# Shaping a minibinder against an Ammonifex diphosphokinase

The surface this binder covers is built largely from loops, with helices alongside. It includes a stretch rich in proline and glycine, a phenylalanine, and a scattering of aliphatic and charged side chains. It belongs to 2-amino-4-hydroxy-6-hydroxymethyldihydropteridine diphosphokinase from Ammonifex.

Target sequence: MSIRVTAYIGLGSNLGDREENLRCAVRLLQDPGSIKMKRLAPLYRTAPLGEIDQPEFLNTVAEVATRLSPHQLAARLFQIEDELGRVRERHWGPRVVDLDLLLYDDLVLNEPDLVVPHPRLTERAFVVAPLAVLAPDMPLPGGFTASELAVALRKKQSIVQVKDVDWLG

Starting minibinder: MPLTPEEIAAMSPEEFIRVLSERTLAYLERTGQARRMTRENVDEYFRKHLGQVFDFSDEVQERYVDELMRLIEER

Here is the predicted structure of the unmutated complex.
């Protein structure tokens, strides 16, 4: 019997129809028998610092239940990025979505091709703020909770919630 | 239980260091990392996960590292 593990996935897009790209990514994540969507955080926009014409990201975090190993889950995330990138660009080009494995239960992995918790998790307001909505009391690397880190990071990083938790419809 | 920014600001330096060190230890124990920590690793861990978020003086950082290593060695 396979045990489902809770994992957190960061989603971001700064090319094309960013919200639609994230919707497509969420749809592909819901894979029968292996990945079940539990909750999806609000949608956030990162304001550019010092350069107004740079593309802004839309970001969110998904909480999923999965039977996949962390390696299989990471491989599936890469596959989804590749599928969406190929469809929009046909041959090559920048990826239209970024999917990051943020957390996989309490597991710590430090492998060349897979680092969990995500190595920049505690540095990024656009990850920690949506995570804090889903799991405010979750201890993160260093020992502070997601809600505590979100408050601290938002003092230094500009981030705006643009849609509520029901943004998928 | 999350601390509010007001609660954090009201702590004495000694209380803050104790709370922070105990939380870091709890996380390291929960994730199976505590036995692998050295003083050098703790200093690097602090800089990566706490020092970028909270503006600690060098004195506070040194005291945090001292307290966390003391707690690790007592367990």
């Amino acid at each position: 019997m396979s045990i489902r593990v809770t994992a957190y996935i960061g989603l971001g897009s700064n090319l094309g129809d960013r919200e639609e790209n994230l919707r497509c990514a969420v749809r592909l994540l819901q894979d029968p028998g292996s990945i079940k969507m539990k909750r999806l955080a609000p949608l956030y926009r990162t304001a550019p610092l010092g350069e107004i014409d740079q593309p802004e990201f839309l970001n969110t975090v998904a909480e999923v239940a999965t039977r996949l190993s962390p390696h299989q889950l990471a491989a599936r995330l890469f596959q989804i990025e590749d599928e969406l990138g190929r469809v929009r660009e046909r041959h090559w080009g920048p990826r239209v979505v970024d999917l990051d494995l943020l957390l996989y239960d309490d597991l710590v992995l430090n492998e060349p091709d897979l680092v969990v918790p995500h190595p920049r998790l505690t540095e990024r307001a656009f990850v920690v703020a949506p995570l804090a909505v889903l799991a405010p009391d979750m201890p993160l690397p260093g020992g502070f909770t997601a809600s505590e880190l979100a408050v601290a990071l938002r003092k230094k990083q500009s981030i705006v919630q643009v849609k509520d938790v029901d943004w998928l419809g | 239980m999350p601390l509010t920014p007001e609660e954090i600001a009201a702590m004495s330096p000694e209380e803050f260091i104790r709370v922070l060190s105990e939380r870091t230890l709890a996380y390291l124990e929960r994730t199976g990392q505590a036995r692998r920590m050295t003083r050098e690793n703790v200093d690097e861990y602090f800089r990566k996960h706490l020092g970028q978020v909270f503006d600690f003086s060098d004195e506070v950082q040194e005291r945090y590292v001292d307290e966390l290593m003391r707690l690790i060695e007592e367990r």

The binder has 75 residues, so every residue numbered above 100 here is the target's. However plausible they seem, the structures and binding effects that follow are computed, not measured. Each trial mutates the current lead, the best design so far, and is compared with it.

## Trial 1: P2Y/L50W/Q52D/D55Q

What happens when P2Y/L50W/Q52D/D55Q adds two aromatic rings and moves a negative charge into helix 3?

Prediction: The variant ranks far lower, and the starting design remains the current lead. Originally, P2 rests against target D137 and E148, L50 meets G142 and F144, and the Q52 backbone hydrogen-bonds to K156; D55 has no steady partner. The variant cannot be placed reliably, so crowding by the rings is only a guess.

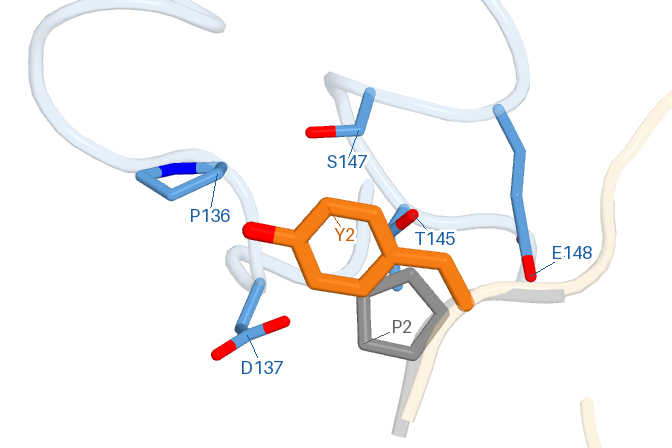
P2Y near D137, T145 and E148, with the old side chain gray, the new one orange and target residues blue. Dashes in these pictures mark polar contacts in a single prediction; the text follows the consensus of the predictions, so the two can differ.

## Trial 2: Y27R

How does Y27R fare, exchanging a ring in helix 2 for a flexible, positive side chain?

Prediction: It comes out far behind and is dropped. Y27 lies against target P139, L140 and P141, whereas the arginine variant has no dependable bound structure. Aromatic faces pair well with proline rings, and arginine is probably a poor substitute on this nonpolar patch.

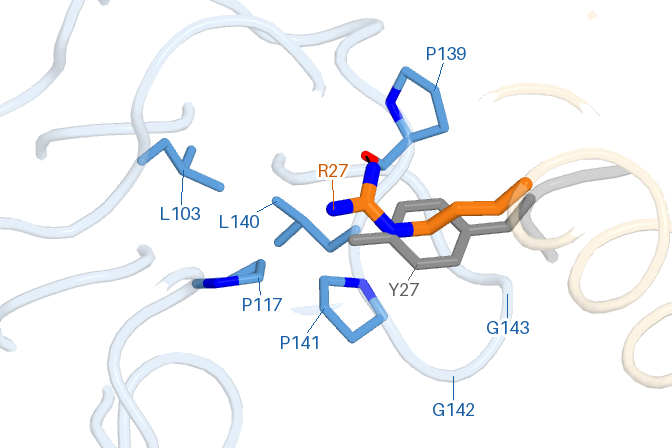
Y27R beside target P139, L140 and P141.

## Trial 3: P5F/R30V/T31R

What does P5F/R30V/T31R do, putting a ring in helix 1 and shifting an arginine along helix 2?

Prediction: The combination ranks lower and is set aside. R30 forms a salt bridge with target D106 and touches P139; V30 only grazes D106. R31 takes over the bridge while keeping threonine's contact with V108. F5 reaches A152 and K155, where proline merely brushes V151. Relocating the bridge may not replace R30, though no mutation is tested alone.

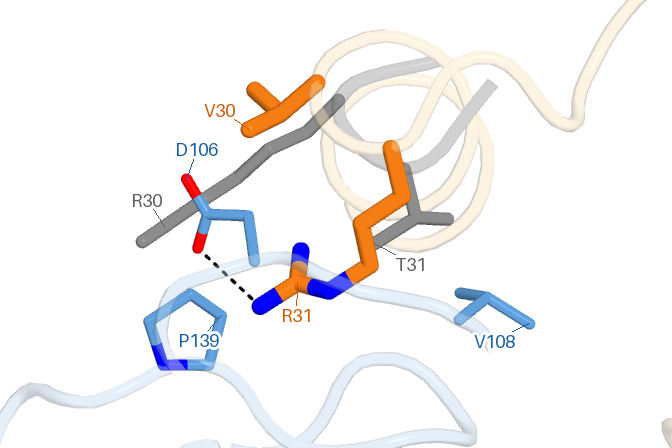
R30V/T31R with target D106, V108 and P139.

## Trial 4: P2N/P5D/A9R/V53L

Where does P2N/P5D/A9R/V53L land, with a more polar N-terminal region and a longer side chain in helix 3?

Prediction: It ranks higher and becomes the current lead. N2 hydrogen-bonds to target D137 and T145, which proline's side chain cannot do. D5 settles against V151 and forms a salt bridge with K155, although R9 brings a like charge near that lysine. L53 keeps valine's contacts with L149 and L153 but loses A152 and the backbone bond to K156. The new polar pairings plausibly help, but the credit belongs to the set.

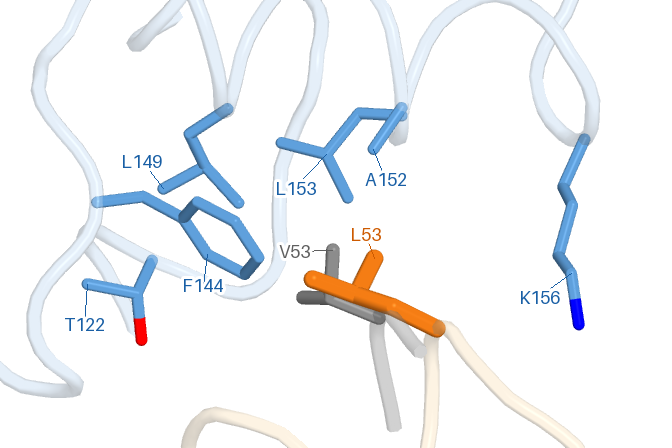
V53L among target F144, L149, A152 and L153.

## Trial 5: R9G/R30E/Q52S/F54L

What follows when R9G/R30E/Q52S/F54L reverses one charge and trims three other side chains?

Prediction: This design comes out behind, so the current lead stays. E30 replaces the salt bridge to target D106 with neighbouring negative charges, a likely cost. G9 removes the like charge near K155, but glycine may loosen helix 1, where D5 loses V151 and I8 loses F144 and E148. S52 preserves the backbone bond to K156, and L54 still meets F144.

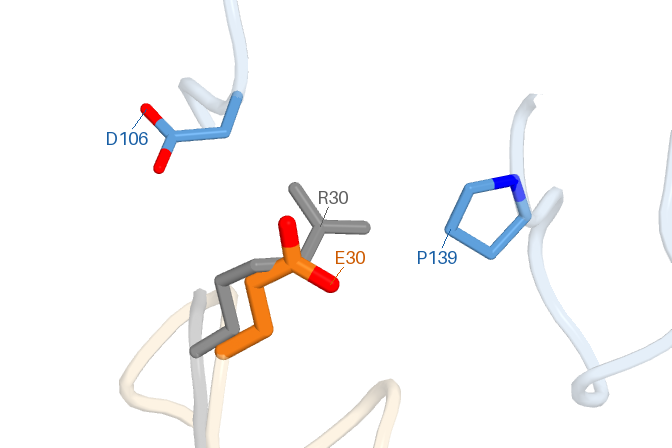
R30E near target D106 and P139.

## Trial 6: L3I/F16L/Y27W/L50F

Which way does L3I/F16L/Y27W/L50F move the design by reshaping aliphatic and aromatic side chains?

Prediction: The result ranks far lower and is discarded. In helix 2, L16 loses phenylalanine's contact with target F144. I3 keeps the backbone bond to E148, W27 still covers P139 through P141, and F50 touches G142 as well as F144. The shorter residue at 16 may leave a gap, or the larger rings may shift the fit; this trial cannot separate them.

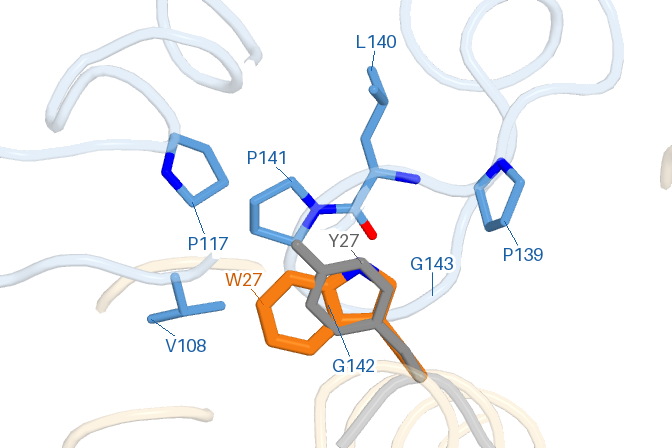
Y27W beside target P139, L140 and P141.

## Trial 7: L20A

What comes of L20A, which cuts a helix 2 side chain back to a methyl group?

Prediction: Alanine comes out ahead and is carried forward. L20 touches target G143 and F144, while A20 touches only F144. Nearby, binder R23 gains contact with F144 and gives up a hydrogen bond to the G143 backbone. A smaller side chain may let this target loop sit more comfortably against the helix.

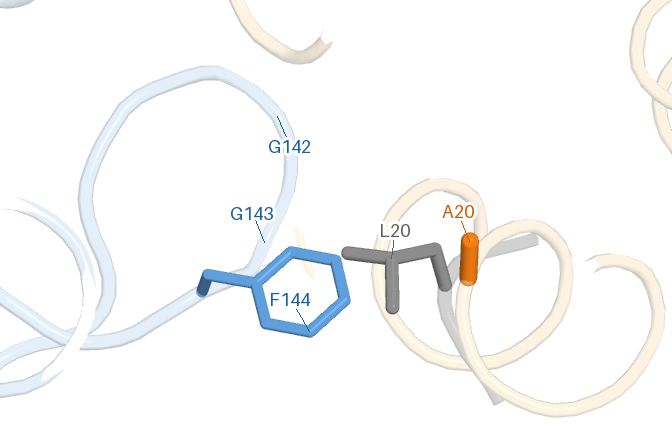
L20A with target G142, G143 and F144.

## Trial 8: L50I/Q61R/Y64F

How does L50I/Q61R/Y64F compare, with one mutation in helix 3 and two in helix 4?

Prediction: It ranks higher, and all three join the current lead. I50 keeps leucine's contact with target F144 but lets go of G142. Binder Q52 gains a hydrogen bond to K156, while K48 loses a salt bridge to E123. Positions 61 and 64 have no steady target contact before or after. These contacts do not clearly explain the gain.

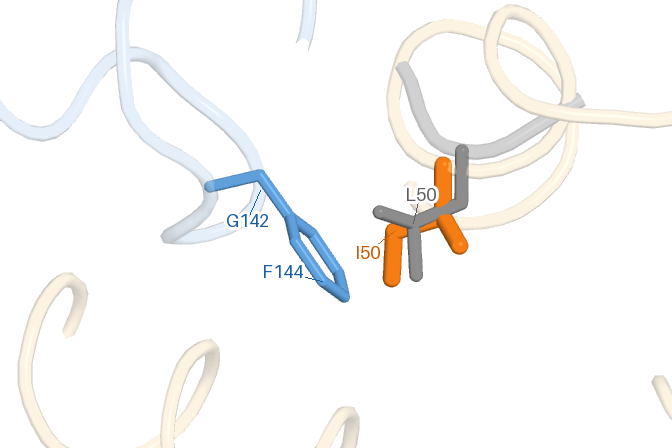
L50I beside target G142 and F144.

## Trial 9: Y27H

What should we expect from Y27H, a smaller, more polar ring in helix 2?

Prediction: Histidine comes out far behind, and tyrosine stays. H27 retains target L140, P141 and G143 but no longer reaches P139; farther away, Q52 loses its contact with E123 and a hydrogen bond to K156. Taken with Y27R, this suggests that the patch favors tyrosine's broad, largely nonpolar face.

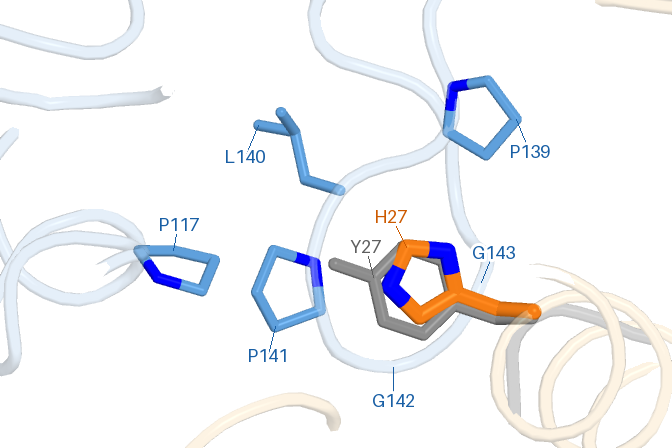
Y27H with target P139, L140, P141 and G143.

## Trial 10: L3M/R30E/G51N

What is the effect of L3M/R30E/G51N, spread over the N-terminal loop and helices 2 and 3?

Prediction: The trio ranks far lower and is not kept. In the current lead, the L3 backbone bonds to target E148, R30 pairs with D106, and G51 skims K156. No trustworthy placement emerges for the variant. Repulsion between E30 and D106 is again a suspect, though the other mutations may contribute.

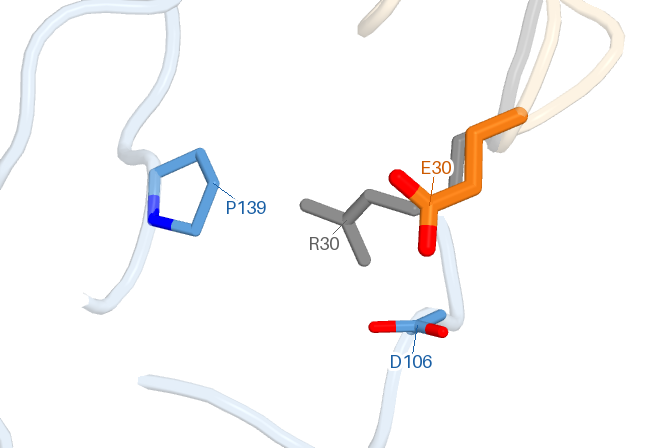
R30E near target D106 and P139, with the variant overlaid on the earlier design's pose.

## Trial 11: N2R/R23Y/Y45N

How does the design respond to N2R/R23Y/Y45N, which redistributes a charge, a ring and an amide?

Prediction: It comes out far behind, leaving the current lead in place. N2 hydrogen-bonds to target D137 and T145. R23 lies along G143 and F144 and pairs with E148, while Y45 covers P141 and bonds to the G142 backbone. The variant's binding position is uncertain, but disturbing all these polar links together is probably costly.

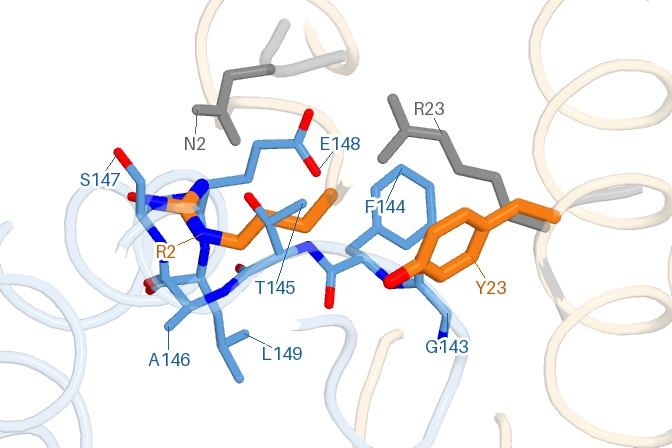
N2R/R23Y near target F144, T145 and E148, with the variant superimposed on the earlier design's pose.

## Trial 12: A20S

What does A20S bring by adding a hydroxyl in helix 2?

Prediction: Serine ranks lower, so alanine remains. Both touch target F144. Elsewhere, Y27 loses G143 and Q52 loses a hydrogen bond to K156, although D55 gains a salt bridge there. Since leucine also trails alanine, the site seems to prefer something both small and nonpolar.

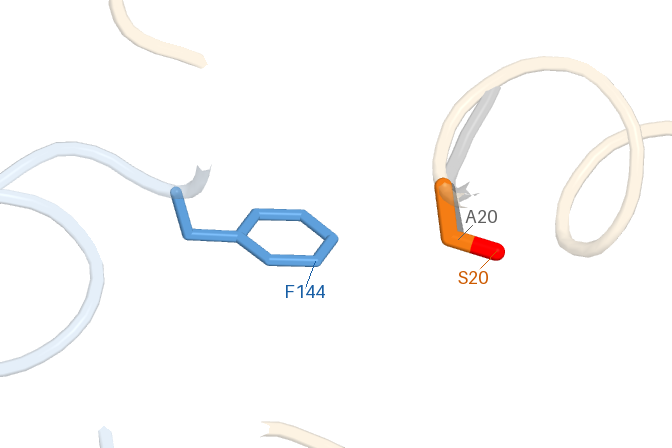
A20S beside target F144.

## Trial 13: Q33N

Where does Q33N leave us, shortening a loop side chain by one methylene?

Prediction: The variant ranks far lower and is dropped. Q33 rests against target V108, which N33 scarcely reaches. The contact of Y27 with G143 and a bond from Q52 to K156 also disappear. With the amide unchanged, length appears to matter, though the contacts hardly explain so large a drop.

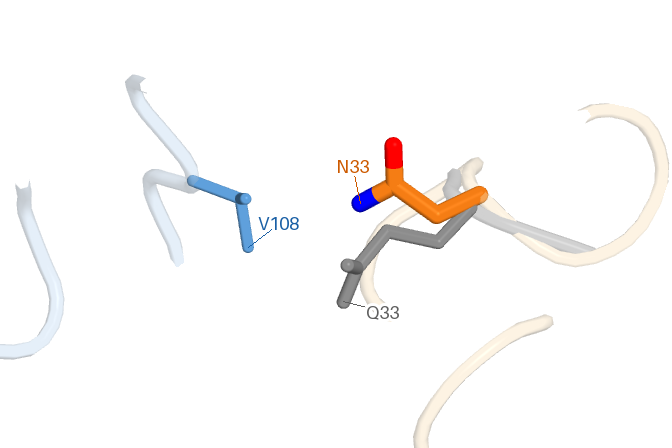
Q33N beside target V108.

## Trial 14: R23K/R35D/K48R

What happens when R23K/R35D/K48R swaps two basic residues and reverses a loop charge?

Prediction: It ranks about level, and the current lead is retained. K23 reproduces arginine's contacts with target G143 and F144 and its salt bridge to E148. Position 35 has no steady partner either way. K48 bonds to the P119 backbone, whereas R48 bonds through its own backbone to T122. Preserving charge at the interface may explain the tolerance.

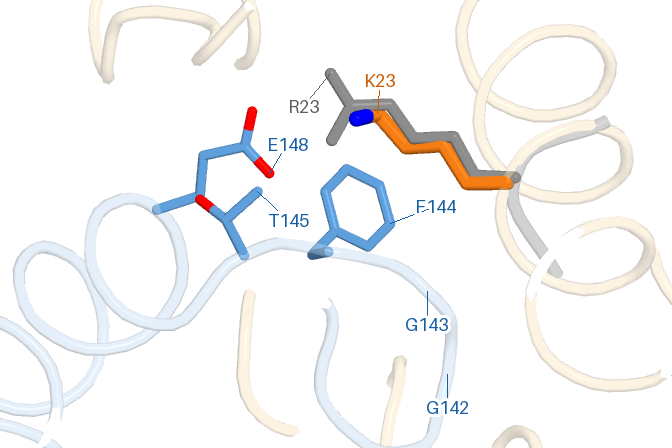
R23K with target G143, F144 and E148.

## Trial 15: R30Q

How does R30Q fare, leaving this helix 2 position polar but neutral?

Prediction: Glutamine comes out behind, and arginine stays. The salt bridge to target D106 vanishes, and Q30 makes only glancing contact with D106 and P139. This single mutation supports the inference that positive charge helps here, consistent with the valine and glutamate variants.

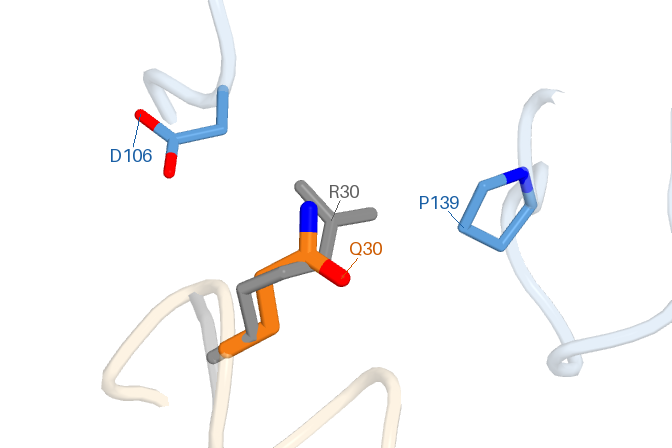
R30Q near target D106 and P139.

## The final design and what this target wants

The best design overall comes from trial 8 and carries P2N/P5D/A9R/L20A/L50I/V53L/Q61R/Y64F. It comes out far ahead of the start in the prediction, with a confidently modelled interface.

Final sequence: MNLTDEEIRAMSPEEFIRVASERTLAYLERTGQARRMTRENVDEYFRKHIGQLFDFSDEVRERFVDELMRLIEER

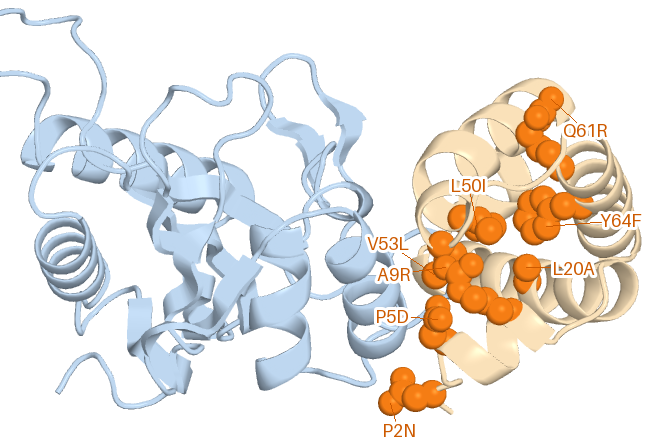
The final complex, with the target pale blue, the binder pale orange and side chains that differ from the start as orange spheres.

The predictions favor a binder that wraps the target loop from P139 to F144. Tyrosine at binder position 27 covers the prolines, while T24 and Y45 hydrogen-bond to the G142 backbone. Nonpolar F16, A20, I50 and L53 surround target F144, with alanine preferred over leucine or serine at 20.

Around that centre, they favor arginine at 30 for target D106 and glutamine at 33 for V108. The best design also offers a positive residue at 23 to E148, N2 to D137 and T145, and D5 to K155, though these are tested only in combinations.

The predictions argue against arginine or histidine at 27, a neutral or acidic residue at 30, a shorter amide at 33, and added bulk or polarity at 20.